The target is the Holliday junction branch migration complex subunit RuvA.

Target sequence: MISRLRGRIVNISDNVLIIDVQGVAYEAEVTGTTLATVVGHEGEVDVYTHLVVRDDTQALYGFSSLAERELFRVLIRVNGIGPKLGLMLLSSLTPEEFATSVADQDVAAMTRVPGVGKKTAERLLMELKDRLDTLPVGAPRAATQKESTAREAELALVSLGYRPVEAARAIDNVYASGEPVEELIRMALQRMLTNA

Starting binder sequence: MSYEEFIEAFREWYSRQIEETKSPALRRRRRRDLEIFMEFLETFSSLEEFSGAENFAEVYKRLKERYGDNQSLISLLATAYAYLAQ

Structure prediction before any mutation:
Amino acid sequence: MISRLRGRIVNISDNVLIIDVQGVAYEAEVTGTTLATVVGHEGEVDVYTHLVVRDDTQALYGFSSLAERELFRVLIRVNGIGPKLGLMLLSSLTPEEFATSVADQDVAAMTRVPGVGKKTAERLLMELKDRLDTLPVGAPRAATQKESTAREAELALVSLGYRPVEAARAIDNVYASGEPVEELIRMALQRMLTNA
Amino acid sequence: MSYEEFIEAFREWYSRQIEETKSPALRRRRRRDLEIFMEFLETFSSLEEFSGAENFAEVYKRLKERYGDNQSLISLLATAYAYLAQ
Repeated sequence: MISRLRGRIVNISDNVLIIDVQGVAYEAEVTGTTLATVVGHEGEVDVYTHLVVRDDTQALYGFSSLAERELFRVLIRVNGIGPKLGLMLLSSLTPEEFATSVADQDVAAMTRVPGVGKKTAERLLMELKDRLDTLPVGAPRAATQKESTAREAELALVSLGYRPVEAARAIDNVYASGEPVEELIRMALQRMLTNA
Repeated sequence: MSYEEFIEAFREWYSRQIEETKSPALRRRRRRDLEIFMEFLETFSSLEEFSGAENFAEVYKRLKERYGDNQSLISLLATAYAYLAQ
């Protein structure tokens, strides 16, 4: 399994990147977020990948974060959602919109994604209801500095593979007014490793 | 289809999706984002300039330069491309 590519962008056509990794060029179809991240970037880029192997074909799909890739893996297990539609869902909804739509069981919010009908949206929302842990924490509008930095730190821990509830508890345990997001992350990780 | 026809069709289609959305706050945000996105679409002269395969990267770059890392607008751009692909 190819899990990550670090290399230089050789070509971009539609949402397909060609990434040169020390003389081997890989072709990956990426999310809109990933495309937006890499455009204009000079030097090497990091793209997280998921390999799909069928009879005569192999396809790489690319993501800007581990969280985005893990959500993709959940989506494509839902009946009626293949890799192309999964990529489109991740491209067409922000993480907040996705989490809010799942929490509210908002079918209409999902059908705004082209190619997603009412039946597919209902199935997707039902399947994801029990897996809310794997979604980025939908940020309520952060009205205070505390909530903004704590929310950012929680999302960072989720992107590292922690469950949202675990991430929230870890940040709550170390939160102090005025601490940068990076320090909150460091202190949370250090505390979890020491207590384990 | 002409670029003007695309803009009008997408605006009408997306507006219907907004009106069916349950959350009033999300509807207001999506209406505002759509308005901004329509202004962005007016900066292109043709469907080929906007959606030609070799132009996707430049369109994303221009969006980022004009509006920053606005995730809602990036998602709306991807939605527009998906709409065209149908």

All structures and binding outcomes here are a computer model's predictions, not measurements.

What happens when the binder's helix 4 takes the conservative mutation K64→R?

Result: Predicted affinity falls. K64 hydrogen-bonds to the backbone of target A36, and arginine keeps that bond while also reaching the backbone of T37. Elsewhere, however, binder Y60 loses its packing against target V39, and binder T79 parts from target P114. The added hydrogen bond seems not to repay the lost packing, so the starting binder remains the parent sequence.

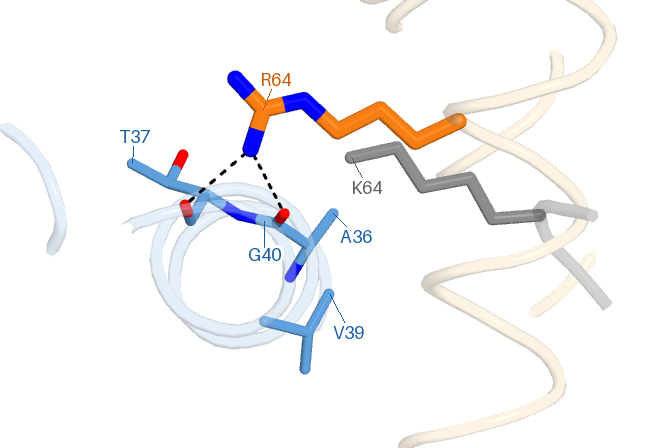
K64→R with target A36, T37, V39 and G40, the old side chain in gray, the new one in orange and the target's residues in blue. Each close-up shows one of several predicted models, with close polar atoms joined by dashes; the discussion ignores those that don't recur across predictions.

How does a design with A78→V, a slightly larger side chain in helix 5, compare?

Result: The mutation is predicted to be very harmful. Valine rests against target S91 just as alanine does, but binder W13 and T79 lose target P114, and the backbone hydrogen bond between binder A53 and target D14 disappears. Binder S23 gains a backbone hydrogen bond to target D106, yet like charges also approach: binder R28 nears target R191, and binder D33 nears target E97. The branched side chain probably disturbs how the whole binder sits.

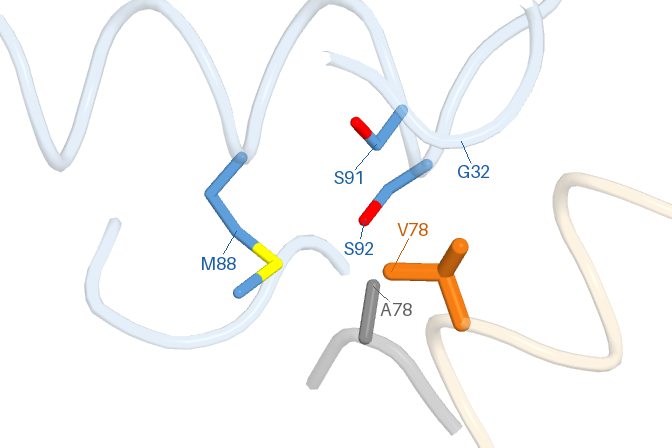
A78→V among target G32, M88, S91 and S92.

What does K61→R, in helix 4, do?

Result: Predicted affinity stays about level. Either side chain lies against target V39, which suggests that this contact needs only the nonpolar stretch that lysine and arginine share. The parent sequence keeps K61.

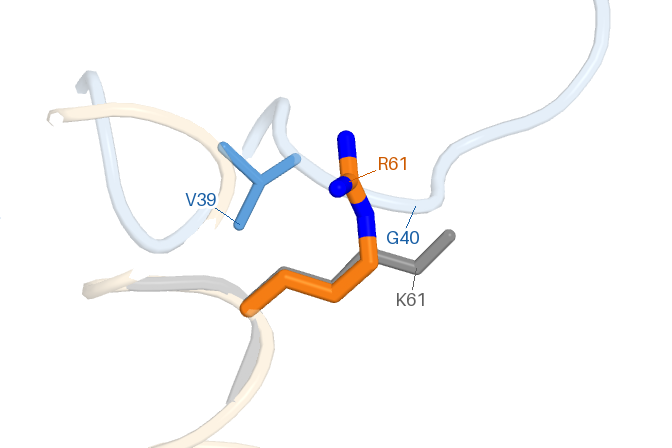
K61→R beside target V39 and G40, with the old binder laid onto the new pose.

In the loop following helix 1, what is the effect of K22→H?

Result: It is predicted to be harmless, though it brings no gain and is not kept. K22 leans on target D106 and makes a backbone hydrogen bond to it, whereas histidine only grazes that residue. Those lysine contacts appear to be dispensable.

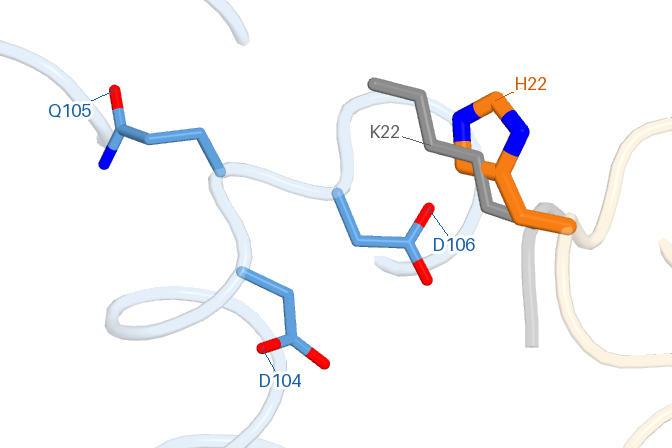
K22→H near target D104, Q105 and D106.

And what about K22→M at the same position?

Result: This mutation is computed to be strongly unfavorable. The model can no longer place the binder reliably, so methionine's contacts are unknown. Losing the hold on target D106 is not enough to explain this, since histidine largely gives it up too. Perhaps the loop needs a polar side chain beside this polar, acidic stretch of target.

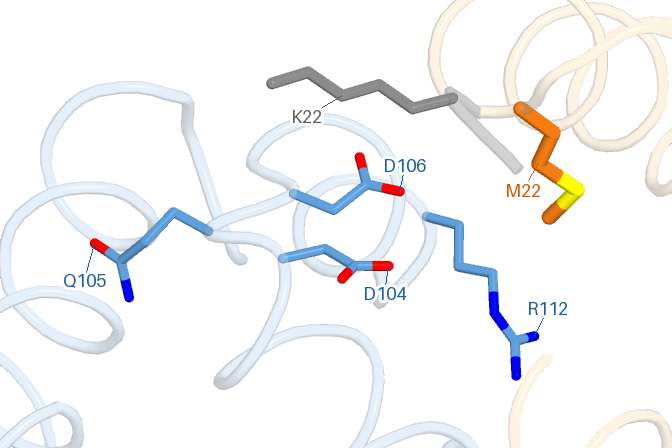
K22→M laid onto the earlier design's pose, with target D104, Q105, D106 and R112.

What follows from R29→A, which trims a long, charged side chain in helix 2?

Result: Predicted binding is essentially unchanged. R29 forms a salt bridge with target E96 but also sits near the positive charge of target R141, while alanine makes no lasting contact. An attraction and a repulsion are removed together and may roughly cancel. R29 stays in the parent sequence.

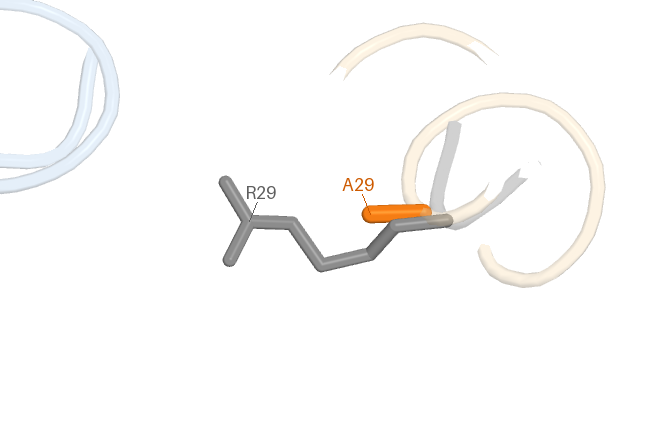
R29→A with the old binder laid onto the new pose and no target residue close enough to be drawn.

How does the design respond to A82→W in helix 5?

Result: Predicted affinity falls sharply. Tryptophan meets the same target residues as alanine, M88 and P114, and binder T79 loses its own contact with P114. Although a nonpolar ring suits these partners chemically, its bulk likely props the helix away from them.

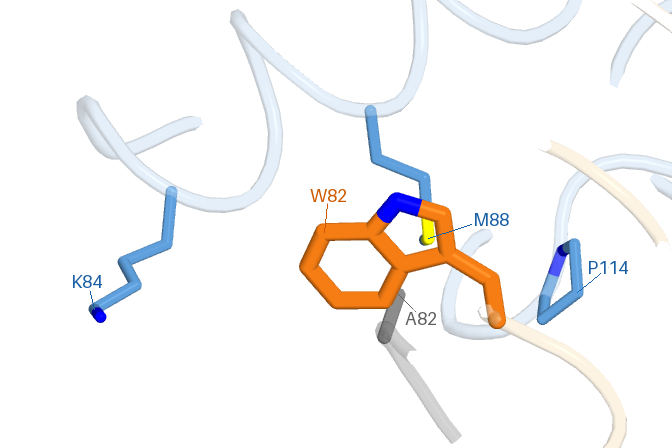
A82→W with target K84, M88 and P114.

What comes of Y60→F, which removes a hydroxyl group from helix 4?

Result: The mutation is predicted to impair binding. Tyrosine spreads across target G32, L35, A36 and V39, and phenylalanine covers the same patch except for V39. No hydrogen bond to the target is seen for the hydroxyl, so its value may lie in extra reach or in positioning the ring.

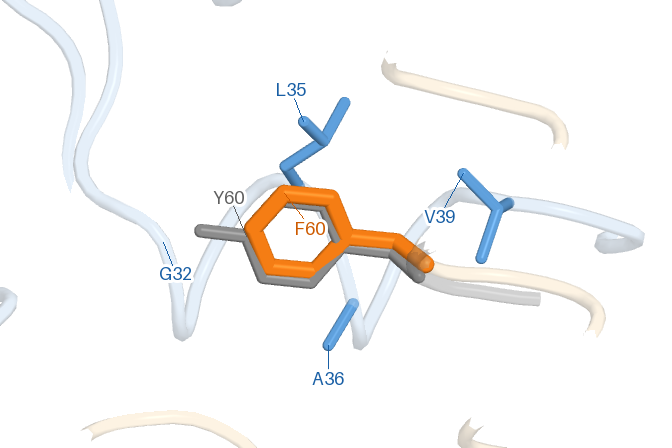
Y60→F against target G32, L35, A36 and V39.

Where does L26→W, in helix 2, leave the design?

Result: Predicted affinity rises. Leucine touches only target E97, whereas tryptophan extends over E96, E97 and T100. Glutamate and threonine have nonpolar carbons as well as polar groups, and the broad indole ring plausibly covers more of them along this target helix. This design becomes the parent sequence.

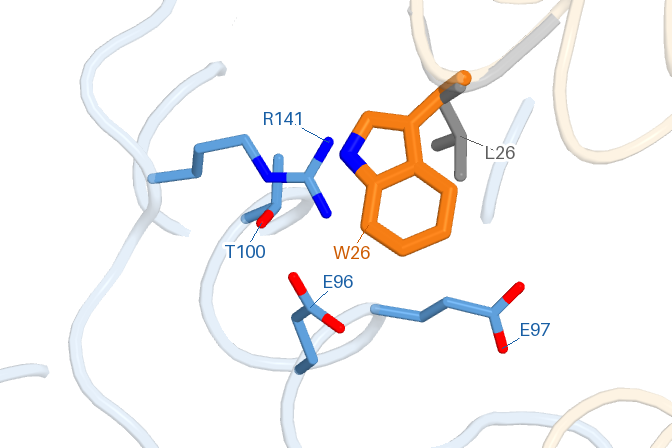
L26→W with target E96, E97, T100 and R141, the old binder laid onto the new pose.

With W26 in place, what does Q86→V do at the binder's C-terminus?

Result: It is predicted to impair binding severely. Glutamine lies against target P114, but valine finds no consistent partner, and the binder shifts on the target. The shorter, branched side chain may be unable to reach a contact that helps to seat this end of the binder.

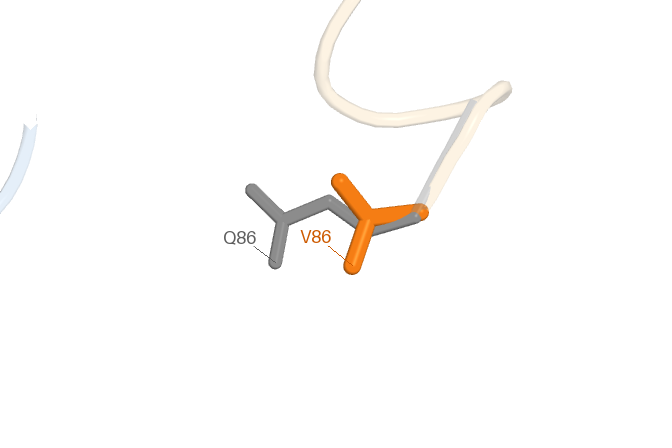
Q86→V with the old binder laid onto the new pose, and no target residue near enough to appear.

How does a design carrying S75→W in helix 5 fare?

Result: Predicted affinity drops steeply. In the parent sequence, S75 nestles against target S92 and hydrogen-bonds to the backbone of S91. With tryptophan, no trustworthy binding arrangement emerges. A reasonable inference is that this close approach suits a small hydroxyl-bearing residue, although the mutation cannot separate the added bulk from the lost bond.

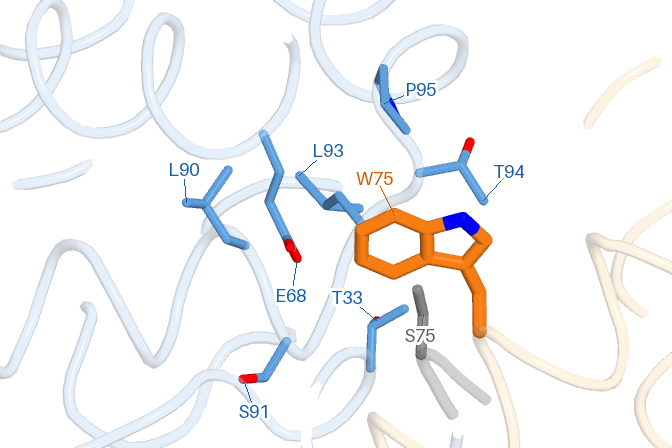
S75→W with nearby target residues, including T33, L90, S91 and L93.

Back in helix 2, what is the outcome of R29→L?

Result: The mutation is computed to be highly unfavorable. Leucine cannot form arginine's salt bridge with target E96, and the binder's placement becomes uncertain. Yet alanine also lacks that bridge and is tolerated, albeit in the background with L26. Something particular to leucine, or to its pairing with W26, may be responsible, but the contacts do not explain the result.

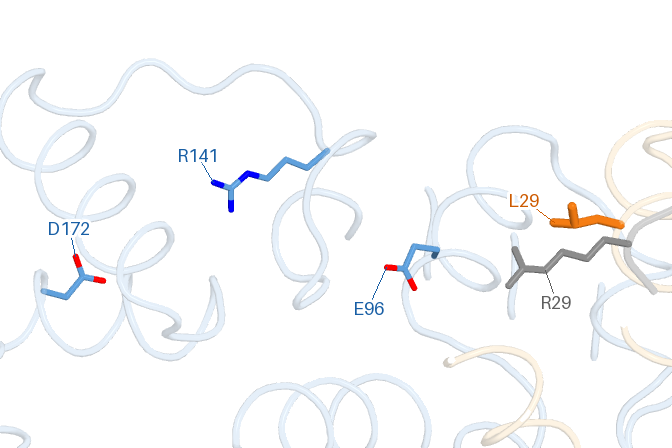
R29→L with target E96, R141 and D172.

What if helix 2 takes A25→Y, right beside W26?

Result: This is predicted to be helpful. Alanine has no stable contact with the target, while tyrosine reaches target R141, and aromatic rings generally pair well with arginine. Binder T21 also gains a hydrogen bond to target R112, although binder R30 stops packing against R112 and binder S75 loses its bond to the target S91 backbone. The benefit could come from the ring or from these wider adjustments. Y25 joins W26 in the parent sequence.

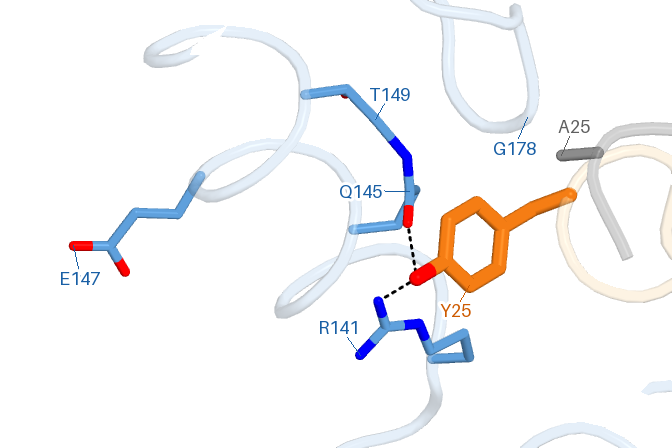
A25→Y with target R141, Q145, E147, T149 and G178.

How does F56→R, trading a ring for a positive charge in helix 4, turn out?

Result: It is predicted to be very harmful. F56 sits against target D14, so a salt bridge might seem possible, but with arginine the model settles on no dependable complex. The flat, nonpolar ring may be needed for its fit to the target or for the binder's own packing.

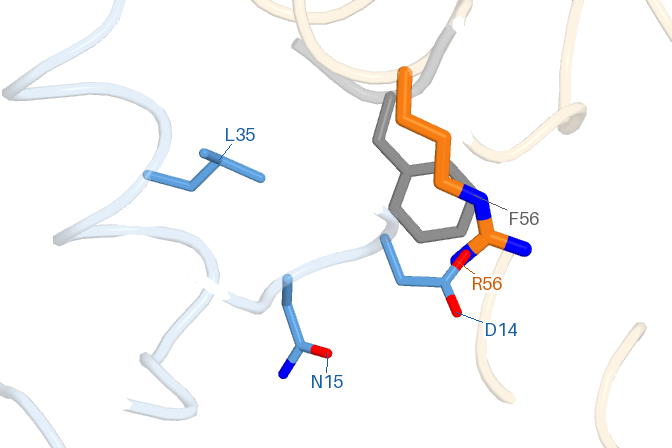
F56→R laid onto the earlier design's pose, with target D14, N15 and L35.

What happens with A82→G, which removes a methyl group from helix 5?

Result: The mutation is predicted to improve binding. Alanine presses against target M88 and P114, while glycine only brushes them, so added contact does not explain the gain. Taken with the tryptophan design, this suggests that less bulk lets the helix settle more comfortably, despite glycine's usual cost to helix stability. G82 is carried forward.

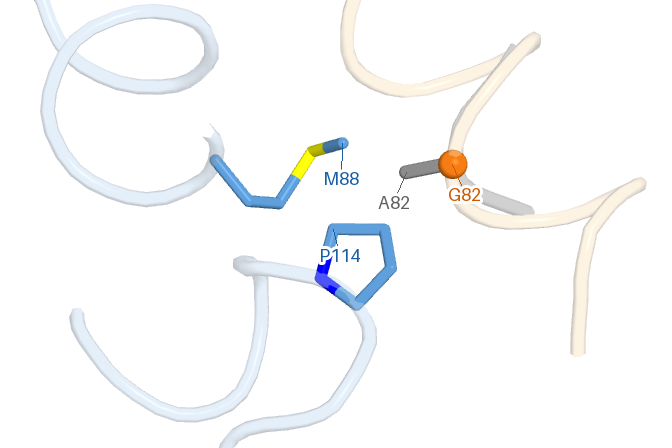
A82→G beside target M88 and P114.

The best design overall carries A25→Y/L26→W/A82→G. Its predicted binding is far better than that of the starting binder, and its interface is modelled with confidence.

Final binder sequence: MSYEEFIEAFREWYSRQIEETKSPYWRRRRRRDLEIFMEFLETFSSLEEFSGAENFAEVYKRLKERYGDNQSLISLLATAYGYLAQ

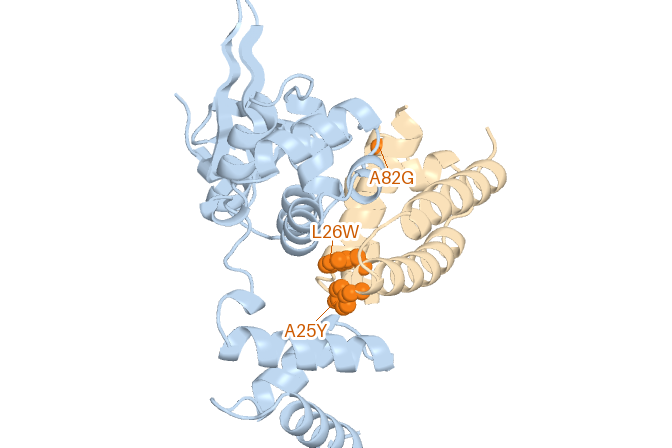
The whole final complex, with the target in pale blue, the binder in pale orange and the side chains that differ from the start as orange spheres.

So what does RuvA want from a binder? Along binder helix 2, the predictions favor aromatic residues, with W26 covering target E96, E97 and T100 beside the salt bridge from binder R30 to E97. They also favor binder Y25, although its contact with target R141 does not persist in the final complex. Binder W13, Y14 and Q17 gather around target R112, but no mutation tests them.

In helix 4, the predictions favor keeping F56 against target D14, Y60 across the target patch from G32 to V39, and K64 at the backbone of target A36. Binder position 61 accepts lysine or arginine. Helix 5 appears to need small side chains facing target M88, S91, S92 and P114: serine at 75, alanine at 78 and glycine at 82. Just beyond it, binder Q86 supplies the reach to P114.

The predictions argue most strongly against added bulk on that face of helix 5, and against methionine at binder position 22, leucine at 29, arginine at 56 and valine at 86. Overall, they favor broad rings where there is target surface to cover, and the smallest side chains where the two proteins already lie close.